Engineer: The target is a transcription factor zinc-finger domain-containing protein from unclassified Caldithrix, possibly just one domain of it.

Target sequence: MICPHCNEPMIVVEYQQTEIDYCFGCQGIWLDQGELELLFQQPEKKLDLSAVTAFDKSKRRCPRCRKKMVKGNFPETTVEVDICRRDGGIWLDQGEILKIAEEHCEEQAFKNIYRFFSELFSDKNEMKEN

Starting nanobody, numbered sequentially along the chain: QVQLVESGGGLVQAGGSLRLSCAASGRNLSKYDFGWFRQAQGKEREFVATISSFLGIKYYTNSVKGRFTISRDDATNTVYLQMNSLKPEDTAIYYCAARSSLSPHPLIRTPKGLYWGQGTQVTVSS

Computed backbone of the complex, before any changes:
Amino acid sequence: MICPHCNEPMIVVEYQQTEIDYCFGCQGIWLDQGELELLFQQPEKKLDLSAVTAFDKSKRRCPRCRKKMVKGNFPETTVEVDICRRDGGIWLDQGEILKIAEEHCEEQAFKNIYRFFSELFSDKNEMKEN
Amino acid sequence: QVQLVESGGGLVQAGGSLRLSCAASGRNLSKYDFGWFRQAQGKEREFVATISSFLGIKYYTNSVKGRFTISRDDATNTVYLQMNSLKPEDTAIYYCAARSSLSPHPLIRTPKGLYWGQGTQVTVSS
Repeated sequence: MICPHCNEPMIVVEYQQTEIDYCFGCQGIWLDQGELELLFQQPEKKLDLSAVTAFDKSKRRCPRCRKKMVKGNFPETTVEVDICRRDGGIWLDQGEILKIAEEHCEEQAFKNIYRFFSELFSDKNEMKEN
Repeated sequence: QVQLVESGGGLVQAGGSLRLSCAASGRNLSKYDFGWFRQAQGKEREFVATISSFLGIKYYTNSVKGRFTISRDDATNTVYLQMNSLKPEDTAIYYCAARSSLSPHPLIRTPKGLYWGQGTQVTVSS
């Protein structure tokens, strides 16, 4: 799967038995339909991404079906996200998962997400090899 | 300074499973990232999976998503690769690798400073 931002191949990162598609180049994340709910420890809650407000055409393409996505703010936040309306997946730029989780997760789930993604995002921006 | 010995390779039918083991020896092994790479005949060695030292973050190449699982046992200094739903495309020599966690990258693209095992052959027949 190809990163919709930087066009590099994405890798898989495992968090609590959920396999997340991750771009090492830009630190963006792709989540398939239903995976955000699993990360937030809310598997019974089916997030209705049609509640994303102010849909605009995105220049980014879905990494699964390659159709252009739509973009808008994630519910109850000002975080702009990209959504594949065909596949139900969501693209999150670097750090956006933390902003969304802070508003949507219970305290313990957010704490766990924060620890994991803080490690994932932190190491490579400080030590580039030339 | 770090020595790696792989085992568990062999011949298996498509759809089958194998578990690879990598016994590590050396100092401060808890501060190393470990991984598996593979090399098919006529191809470059490619990243398969890594596990970080700090939080045990697991990374996989996309082609093994949902089929392979990396794990580590720090009590025995052993790294495992559980390979399920094997395909003929998985046929390769599999190498265990280790690098100090001081590197800013997982073992995905930069083979510099790596310790390697001798490899174990995995052959998947149709």

Analyst: All structures and outcomes here are computed rather than measured, so real binding may differ.

Engineer: Say we engineer Ile108 to Leu into the binder's CDR3. Is the prediction a gain, a loss, or no real change in binding?

Analyst: A loss. Ile108 only grazes the target's Ile11, yet with leucine the complex cannot be placed reliably. So light a contact doesn't explain the result, though isoleucine's branching near the backbone may help shape the loop. The starting design stays.

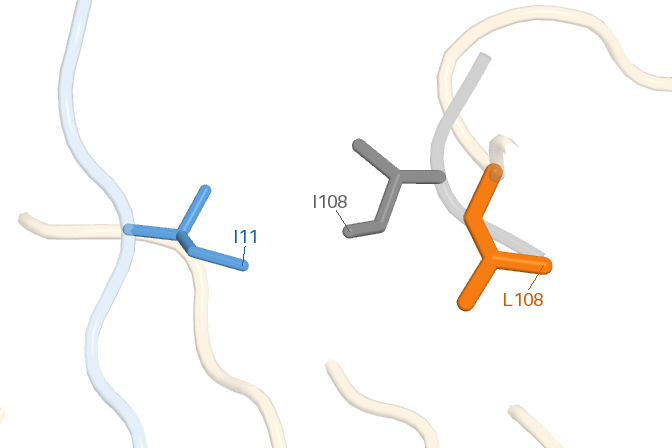
Ile108 to Leu, laid onto the earlier pose near target Ile11, with the old side chain gray, the new one orange and target residues blue. These views use one predicted model apiece and draw its polar contacts as dashes; a bond that most other predictions lack is treated as absent in the text.

Engineer: Would the binder be expected to bind better or worse after Tyr59 to Leu, in CDR2?

Analyst: Far worse. Tyr59 rests against the target's Ile11, Val13 and Leu120, bridging a strand and a helix, and no dependable pose emerges without it. Leucine is hydrophobic too, but probably lacks the reach and broad face to cover that patch. Tyrosine stays.

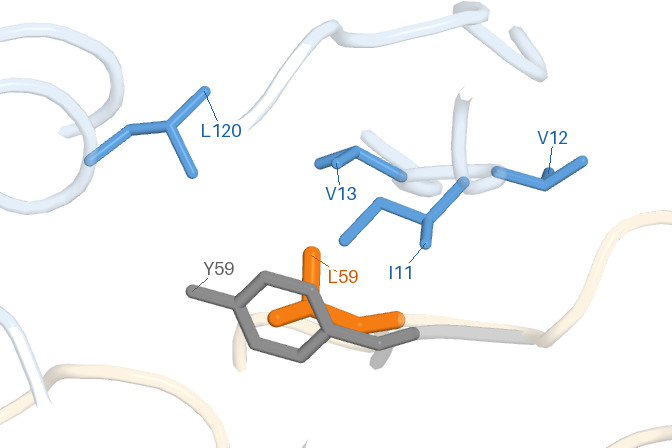
Tyr59 to Leu, with target Ile11, Val12, Val13 and Leu120.

Engineer: Does a CDR3 variant with Pro104 to Gly, His105 to Gly and Lys112 to Asp enhance predicted binding?

Analyst: Yes, greatly. Pro104 brushes the target's Lys124 and Met127, whereas Gly104 brushes Ser122. His105 lies against target Phe24, whereas Gly105 hydrogen-bonds to Ser122 through its backbone. Position 112 has no lasting contact either way.

The pose shifts, bringing binder Leu55 and Ile57 onto target Tyr15. Binder Phe54 leaves target Glu119, and binder Lys65 switches its salt bridge from Asp21 to Glu19. The glycines may let the loop settle beside the helix, but no single mutation can take the credit. All three carry forward in the best design so far.

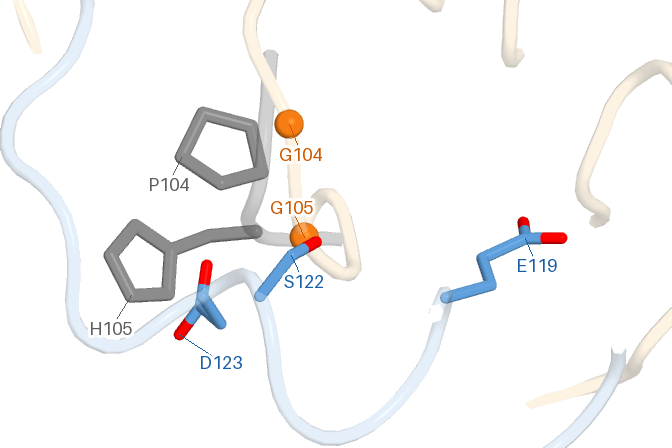
His105 to Gly and Pro104 to Gly, with the old binder laid onto the new pose near target Glu119, Ser122 and Asp123.

Engineer: What happens to modelled binding if we go with Pro106 to Arg, also in CDR3?

Analyst: It gets much weaker. Pro106 sits against the target's Leu120, and the arginine variant has no trustworthy pose. Proline presumably supplies both a compact nonpolar surface and a fixed bend, which a long, charged side chain cannot. We keep it.

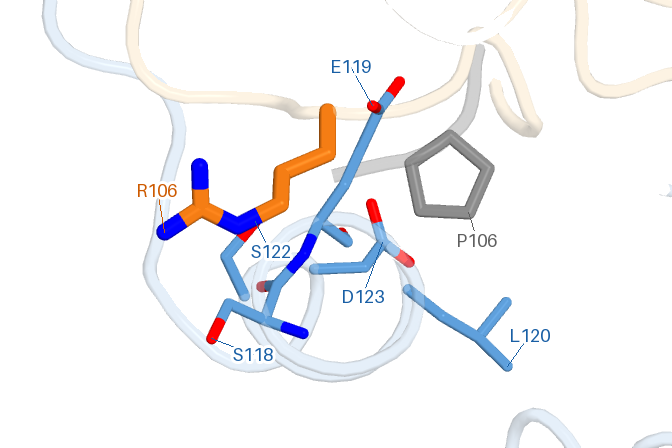
Pro106 to Arg, laid onto the earlier pose near target Glu119, Leu120 and Ser122.

Engineer: Does combining Gly105 to Thr, Pro106 to Arg and Ile108 to Leu raise, lower or preserve predicted binding?

Analyst: It lowers it sharply. In the best design so far, these positions hold the target's Ser122, Leu120, and Ile11 with Phe24, respectively. The variant cannot be positioned with confidence. Arg106 is very damaging alone, so this says little about the other two, and none is kept.

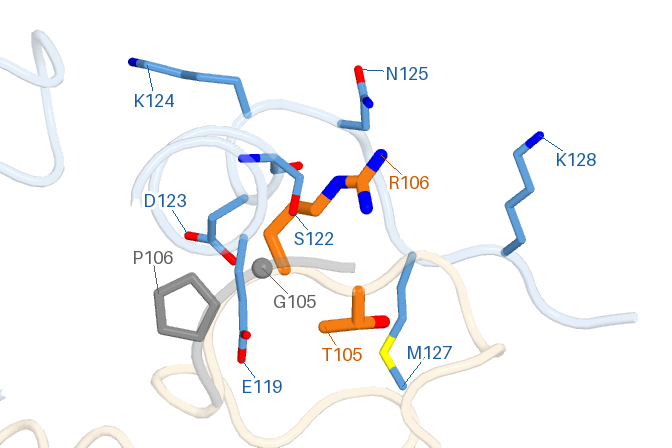
Pro106 to Arg and Gly105 to Thr, laid onto the earlier pose near target Glu119, Ser122 and Asp123.

Engineer: Say we introduce Leu55 to Met in CDR2, with Arg99 to Asp and Ile108 to Thr in CDR3. Predicted gain, loss, or no real change?

Analyst: A loss. Leu55 contacts the target's Tyr15, Arg115 and Phe116, while methionine meets Arg115 and Glu119, leaving both aromatic rings. Thr108 merely skims target Ile11 and gives up Phe24. Position 99 stays out of steady contact. The pose moves, and binder Gly105 loses its hydrogen bond. Reduced hydrophobic packing is a plausible cause, though the blame can't be divided.

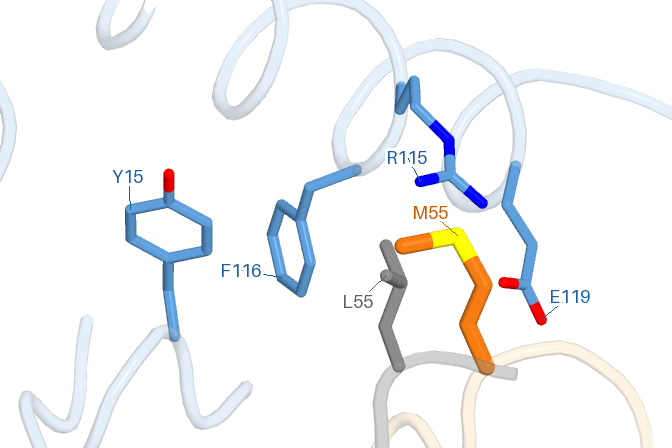
Leu55 to Met, with target Tyr15, Arg115, Phe116 and Glu119.

Engineer: Should the binder bind better or worse after Gly105 to Thr alone?

Analyst: Worse, by the prediction. Glycine's backbone hydrogen bond to target Ser122 gives way to a faint touch on Phe24. A branched side chain probably restricts the shapes this part of the loop can adopt. Glycine stays.

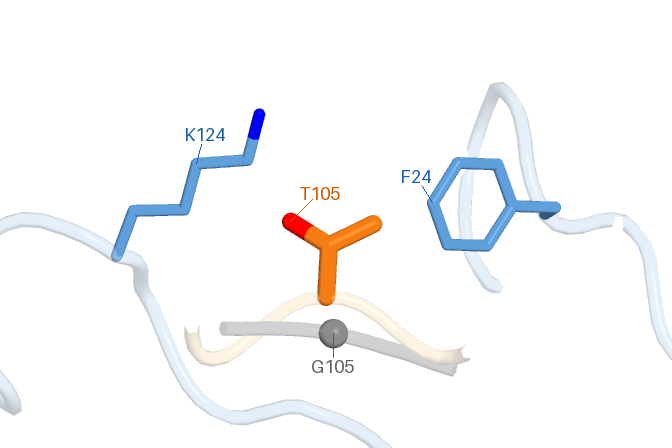
Gly105 to Thr, with the old binder laid onto the new pose near target Phe24 and Lys124.

Engineer: Is the Phe54 to Glu variant, in CDR2, expected to enhance binding?

Analyst: Yes, it enhances predicted binding. Phe54 has no steady partner in this pose, while glutamate forms a salt bridge with Arg115 on the target's helix. Binder Tyr59 also gains a hydrogen bond to target Glu119, although Leu55 comes off Phe116. Replacing an idle hydrophobic ring with a complementary charge likely accounts for the gain. Glu54 joins the best design so far.

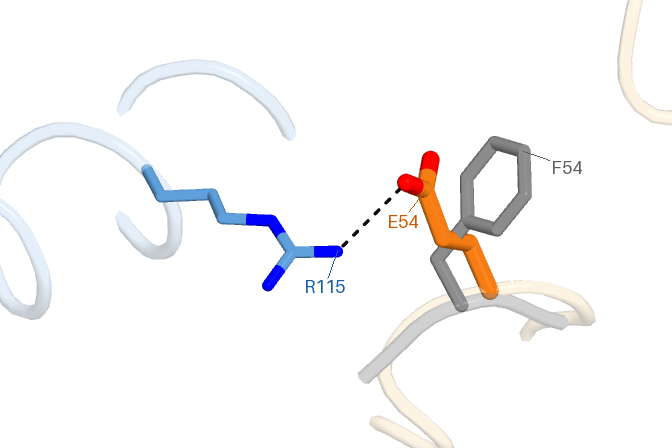
Phe54 to Glu, with target Arg115.

Engineer: With Glu54 in place, what happens to predicted binding if we go with Gly105 to Thr?

Analyst: It gets weaker. Gly105 now only brushes the target's Glu119 and Ser122, and threonine brushes Asn125 instead. As the pose shifts, binder Leu55 and Ile57 leave target Tyr15, and Tyr59 loses its bond to Glu119. Binder Tyr60, Asn62 and Lys65 gain contacts along the target's strands, evidently too little to compensate. So glycine seems to matter for loop shape, even without its hydrogen bond.

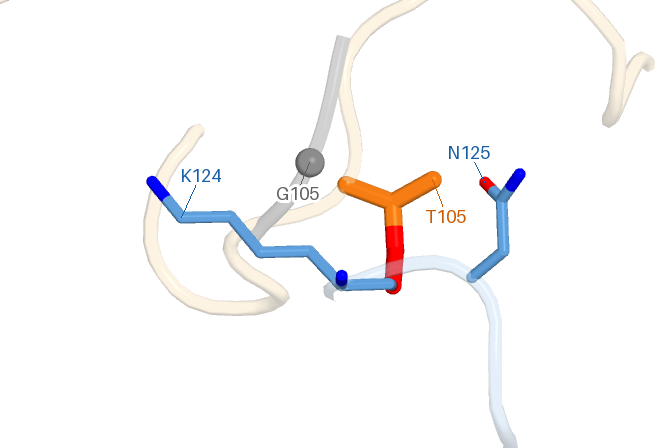
Gly105 to Thr, with the old binder laid onto the new pose near target Lys124 and Asn125.

Engineer: Indicate whether Glu54 to Leu, Gly56 to Ser and Gly104 to Tyr together raise, lower or preserve modelled binding.

Analyst: They lower it substantially. Leu54 lies against target Glu119 but cannot make the Arg115 salt bridge. Ser56 loses glycine's light touch on target Glu14, and Tyr104 trades a brush with Ser122 for packing on Glu126. The Tyr15 contacts and binder Tyr59's hydrogen bond also go. The missing charge pair probably contributes, but this round doesn't isolate it.

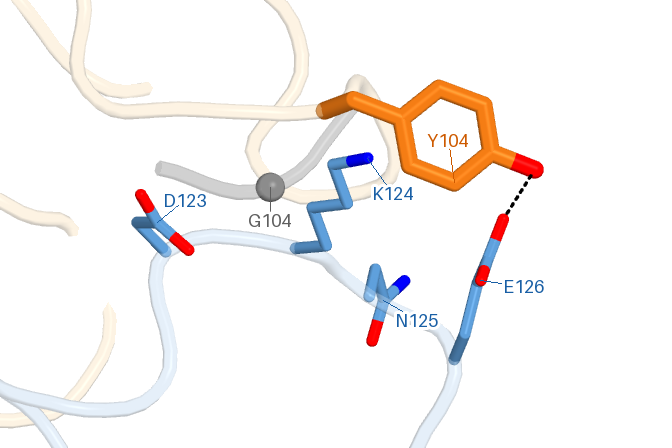
Gly104 to Tyr, with the old binder laid onto the new pose near target Asp123, Lys124, Asn125 and Glu126.

Engineer: Say we engineer in Ser52 to Thr, Glu54 to Ser and Ile108 to Leu. Is a gain, a loss, or no real change expected?

Analyst: A loss. Ser52, in CDR2, hydrogen-bonds to target Glu119, and threonine doesn't despite having a hydroxyl. Ser54 bonds to Glu119 instead, but the Arg115 salt bridge is gone. Leu108 keeps target Phe24 and loses Ile11. The Tyr15 packing and binder Tyr59's hydrogen bond disappear too. Even conservative swaps may miss the required geometry, though any of the three could be responsible.

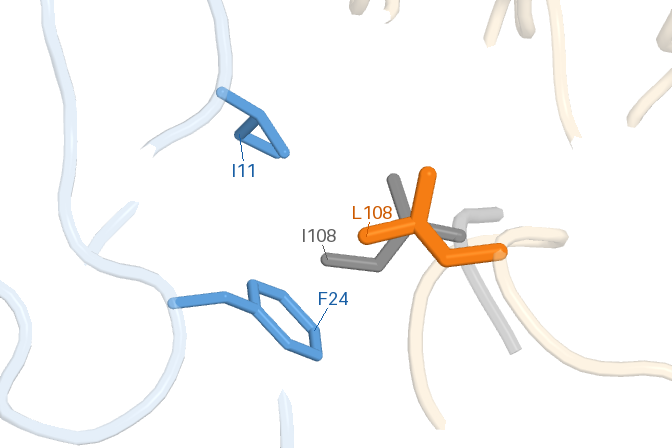
Ile108 to Leu, with target Ile11 and Phe24.

Engineer: Would predicted binding be better or worse after Leu55 to Lys, Lys58 to Ala and Pro106 to Lys?

Analyst: Far worse, with no reliable pose. Leu55 normally rests on the target's Tyr15 and Arg115, where lysine would bring like charges together. Lys58 pairs backbones with target Glu14 and packs against it, and alanine could keep the pairing but little of the packing. Pro106 lightly meets target Glu119 and Leu120, and lysine there resembles the earlier arginine. Each is a possible cause.

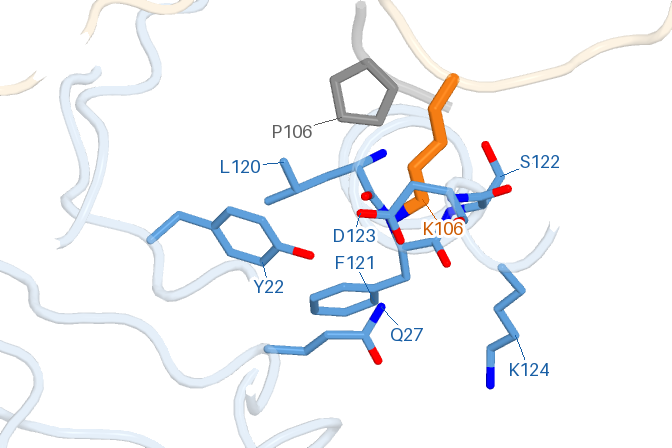
Pro106 to Lys, laid onto the earlier pose near target Leu120, Phe121, Ser122 and Asp123.

Engineer: Does the Ser52 to Pro variant enhance binding in the prediction?

Analyst: No, it reduces it. Proline cannot donate serine's hydrogen bond to target Glu119. The pose shifts, with binder Leu55 leaving Tyr15 and Arg115, and Ile57 moving from Tyr15 to Val13 and Leu120. Together with the threonine variant, this suggests the position needs a small, precisely placed donor. Serine stays.

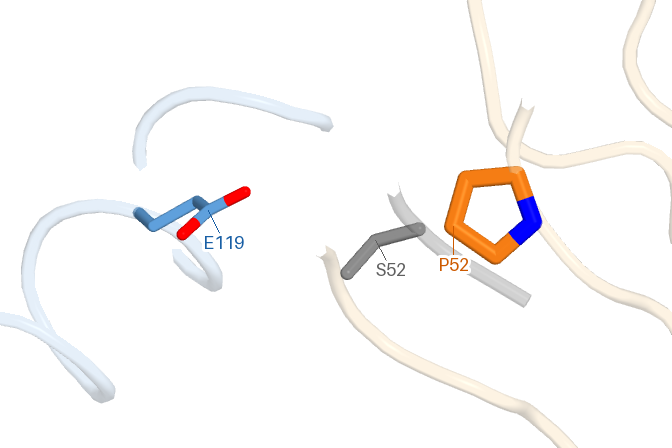
Ser52 to Pro, with target Glu119.

Engineer: What is expected to happen to binding if we go with Gly104 to Thr, Gly105 to Glu and Arg109 to Asn, all in CDR3?

Analyst: It gets much weaker. The glycines lose their light contacts around target Ser122, and Asn109 loses arginine's packing on Phe24. None of the new residues finds a steady partner. In the shifted pose, the Tyr15 contacts and binder Tyr59's hydrogen bond vanish, and binder Glu54 sits near the like-charged target Glu119. The loop appears to disengage, though no one mutation can be singled out.

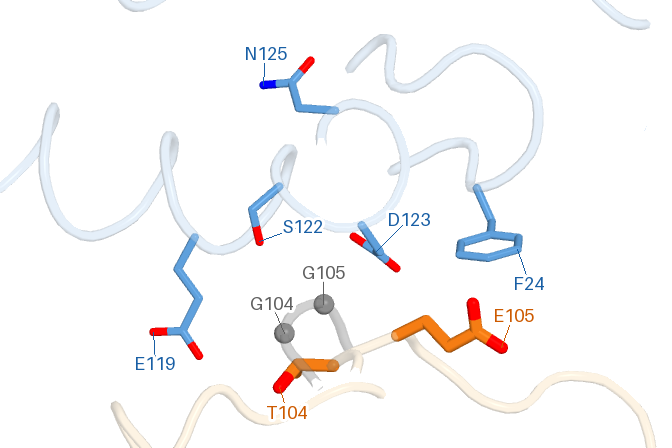
Gly104 to Thr and Gly105 to Glu, with target Phe24, Glu119, Ser122 and Asp123.

Engineer: Does Gly104 to Leu raise, lower or preserve computed binding?

Analyst: It lowers it. Leucine grazes the target's Asp123 and Lys124 instead of Ser122, while binder Leu55 and Ile57 lose Tyr15, and Tyr59 loses its bond to Glu119. A bulky hydrophobic group finds little to pack on in this polar stretch and may disturb how CDR2 sits.

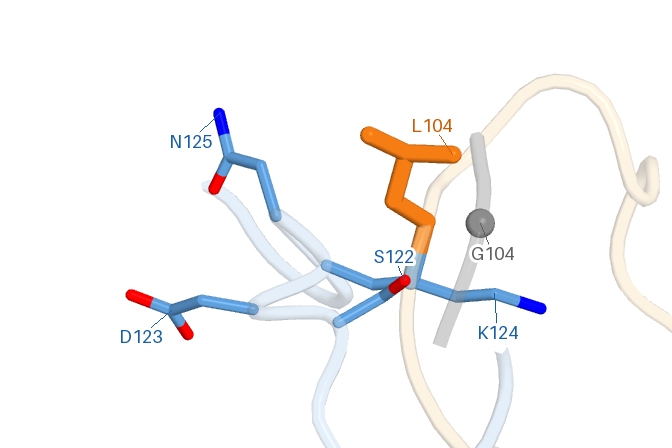
Gly104 to Leu, with target Ser122, Asp123, Lys124 and Asn125.

Engineer: Say we make it Gly104 to Ser. Predicted gain, loss, or no real change?

Analyst: No real change. Serine keeps the same light contact with target Ser122. The position therefore seems to need a small residue, not necessarily glycine. With nothing gained, the best design so far retains Gly104.

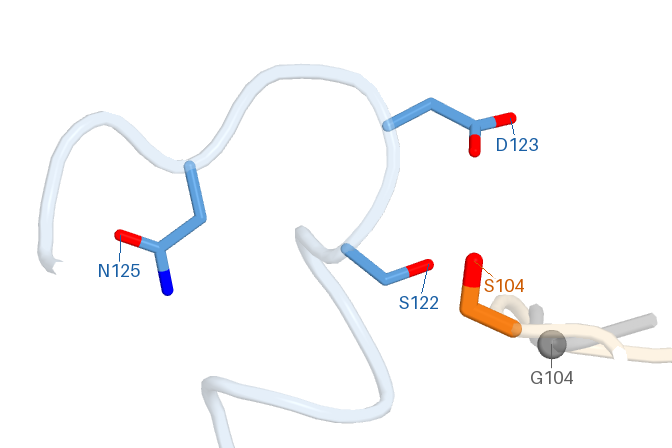
Gly104 to Ser, with target Ser122, Asp123 and Asn125.

Engineer: Would the binder be predicted to bind better or worse after Ile108 to Trp?

Analyst: Worse. Tryptophan packs against the target's Ile11 and Phe24 just as isoleucine does, so the local contacts don't explain it. Elsewhere, binder Tyr59 loses its hydrogen bond, Lys65 loses its salt bridge to target Glu19, and Glu54 comes close to target Glu119. The larger ring may nudge the interface out of alignment. Since leucine also fares worse, isoleucine's particular shape seems to count.

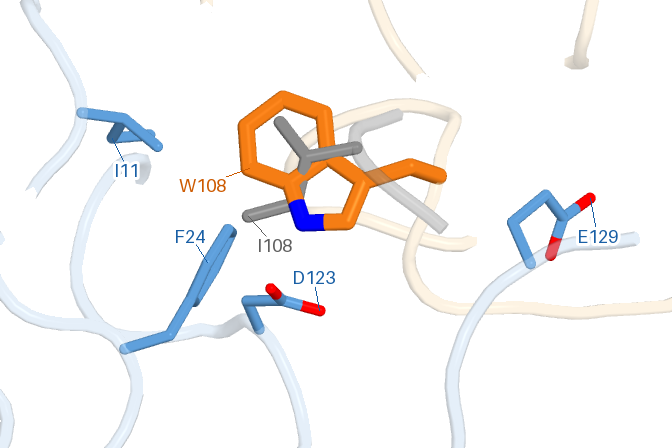
Ile108 to Trp, with target Ile11 and Phe24.

Engineer: Does a variant with Glu54 to Phe, Leu102 to Glu and Gly105 to Lys enhance modelled binding?

Analyst: No, it reduces it greatly. Phe54 rests on target Arg115 without the salt bridge, and position 102 has no steady contact before or after. Lys105 reaches away from target Glu119 and Ser122 to pack on Glu126 and form a salt bridge with Glu129, while binder Tyr59 loses its hydrogen bond. The new charge pair doesn't make up for the losses, which probably involve both Glu54 and Gly105.

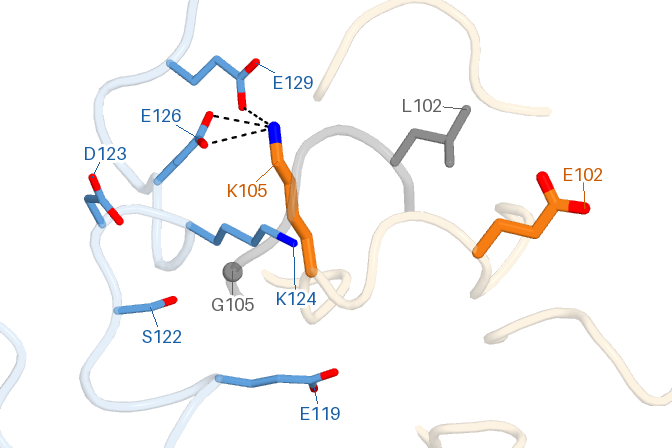
Gly105 to Lys and Leu102 to Glu, with target Glu119, Ser122, Glu126 and Glu129.

Engineer: Which design is best overall?

Analyst: The one combining Phe54 to Glu, Pro104 to Gly, His105 to Gly and Lys112 to Asp. It is predicted to bind far better than the start, with moderate confidence in its interface.

Final sequence: QVQLVESGGGLVQAGGSLRLSCAASGRNLSKYDFGWFRQAQGKEREFVATISSELGIKYYTNSVKGRFTISRDDATNTVYLQMNSLKPEDTAIYYCAARSSLSGGPLIRTPDGLYWGQGTQVTVSS

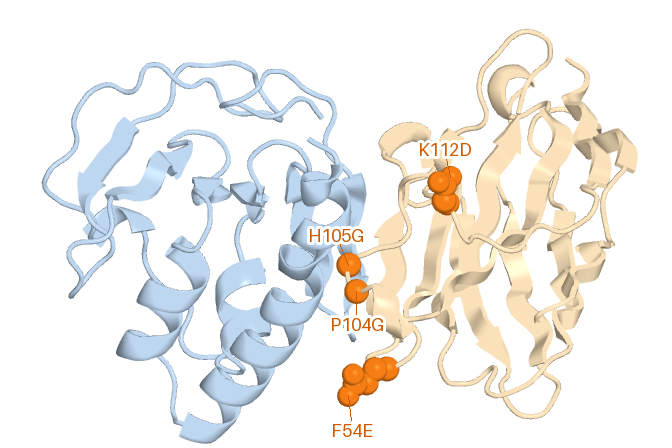
The whole final complex, with the target pale blue, the binder pale orange and side chains that differ from the start as orange spheres.

Engineer: What does this target want from a binder?

Analyst: The predictions favor a binder that pairs with a target strand while covering the neighboring helix. The backbones of binder Lys58 and Tyr60 bond to target Glu14 and Val12, and binder Lys65 adds a salt bridge to Glu19. Position 59 favors tyrosine, which spans target Val13 and Leu120 and hydrogen-bonds to Glu119. Hydrophobic Leu55 and Ile57 cover target Tyr15, a contact many weaker variants lose. Facing the helix, the favored residues are serine at 52 for target Glu119 and an acid at 54 for Arg115.

In CDR3, the predictions favor a small residue at 104, glycine at 105 and proline at 106. Ile108 joins framework Phe47 on target Ile11, and Arg109 on target Phe24. They argue against bulk at 104 and 105, long positive side chains at 106, reshaping Ile108, and giving up these central contacts to reach charged residues at the target's far end.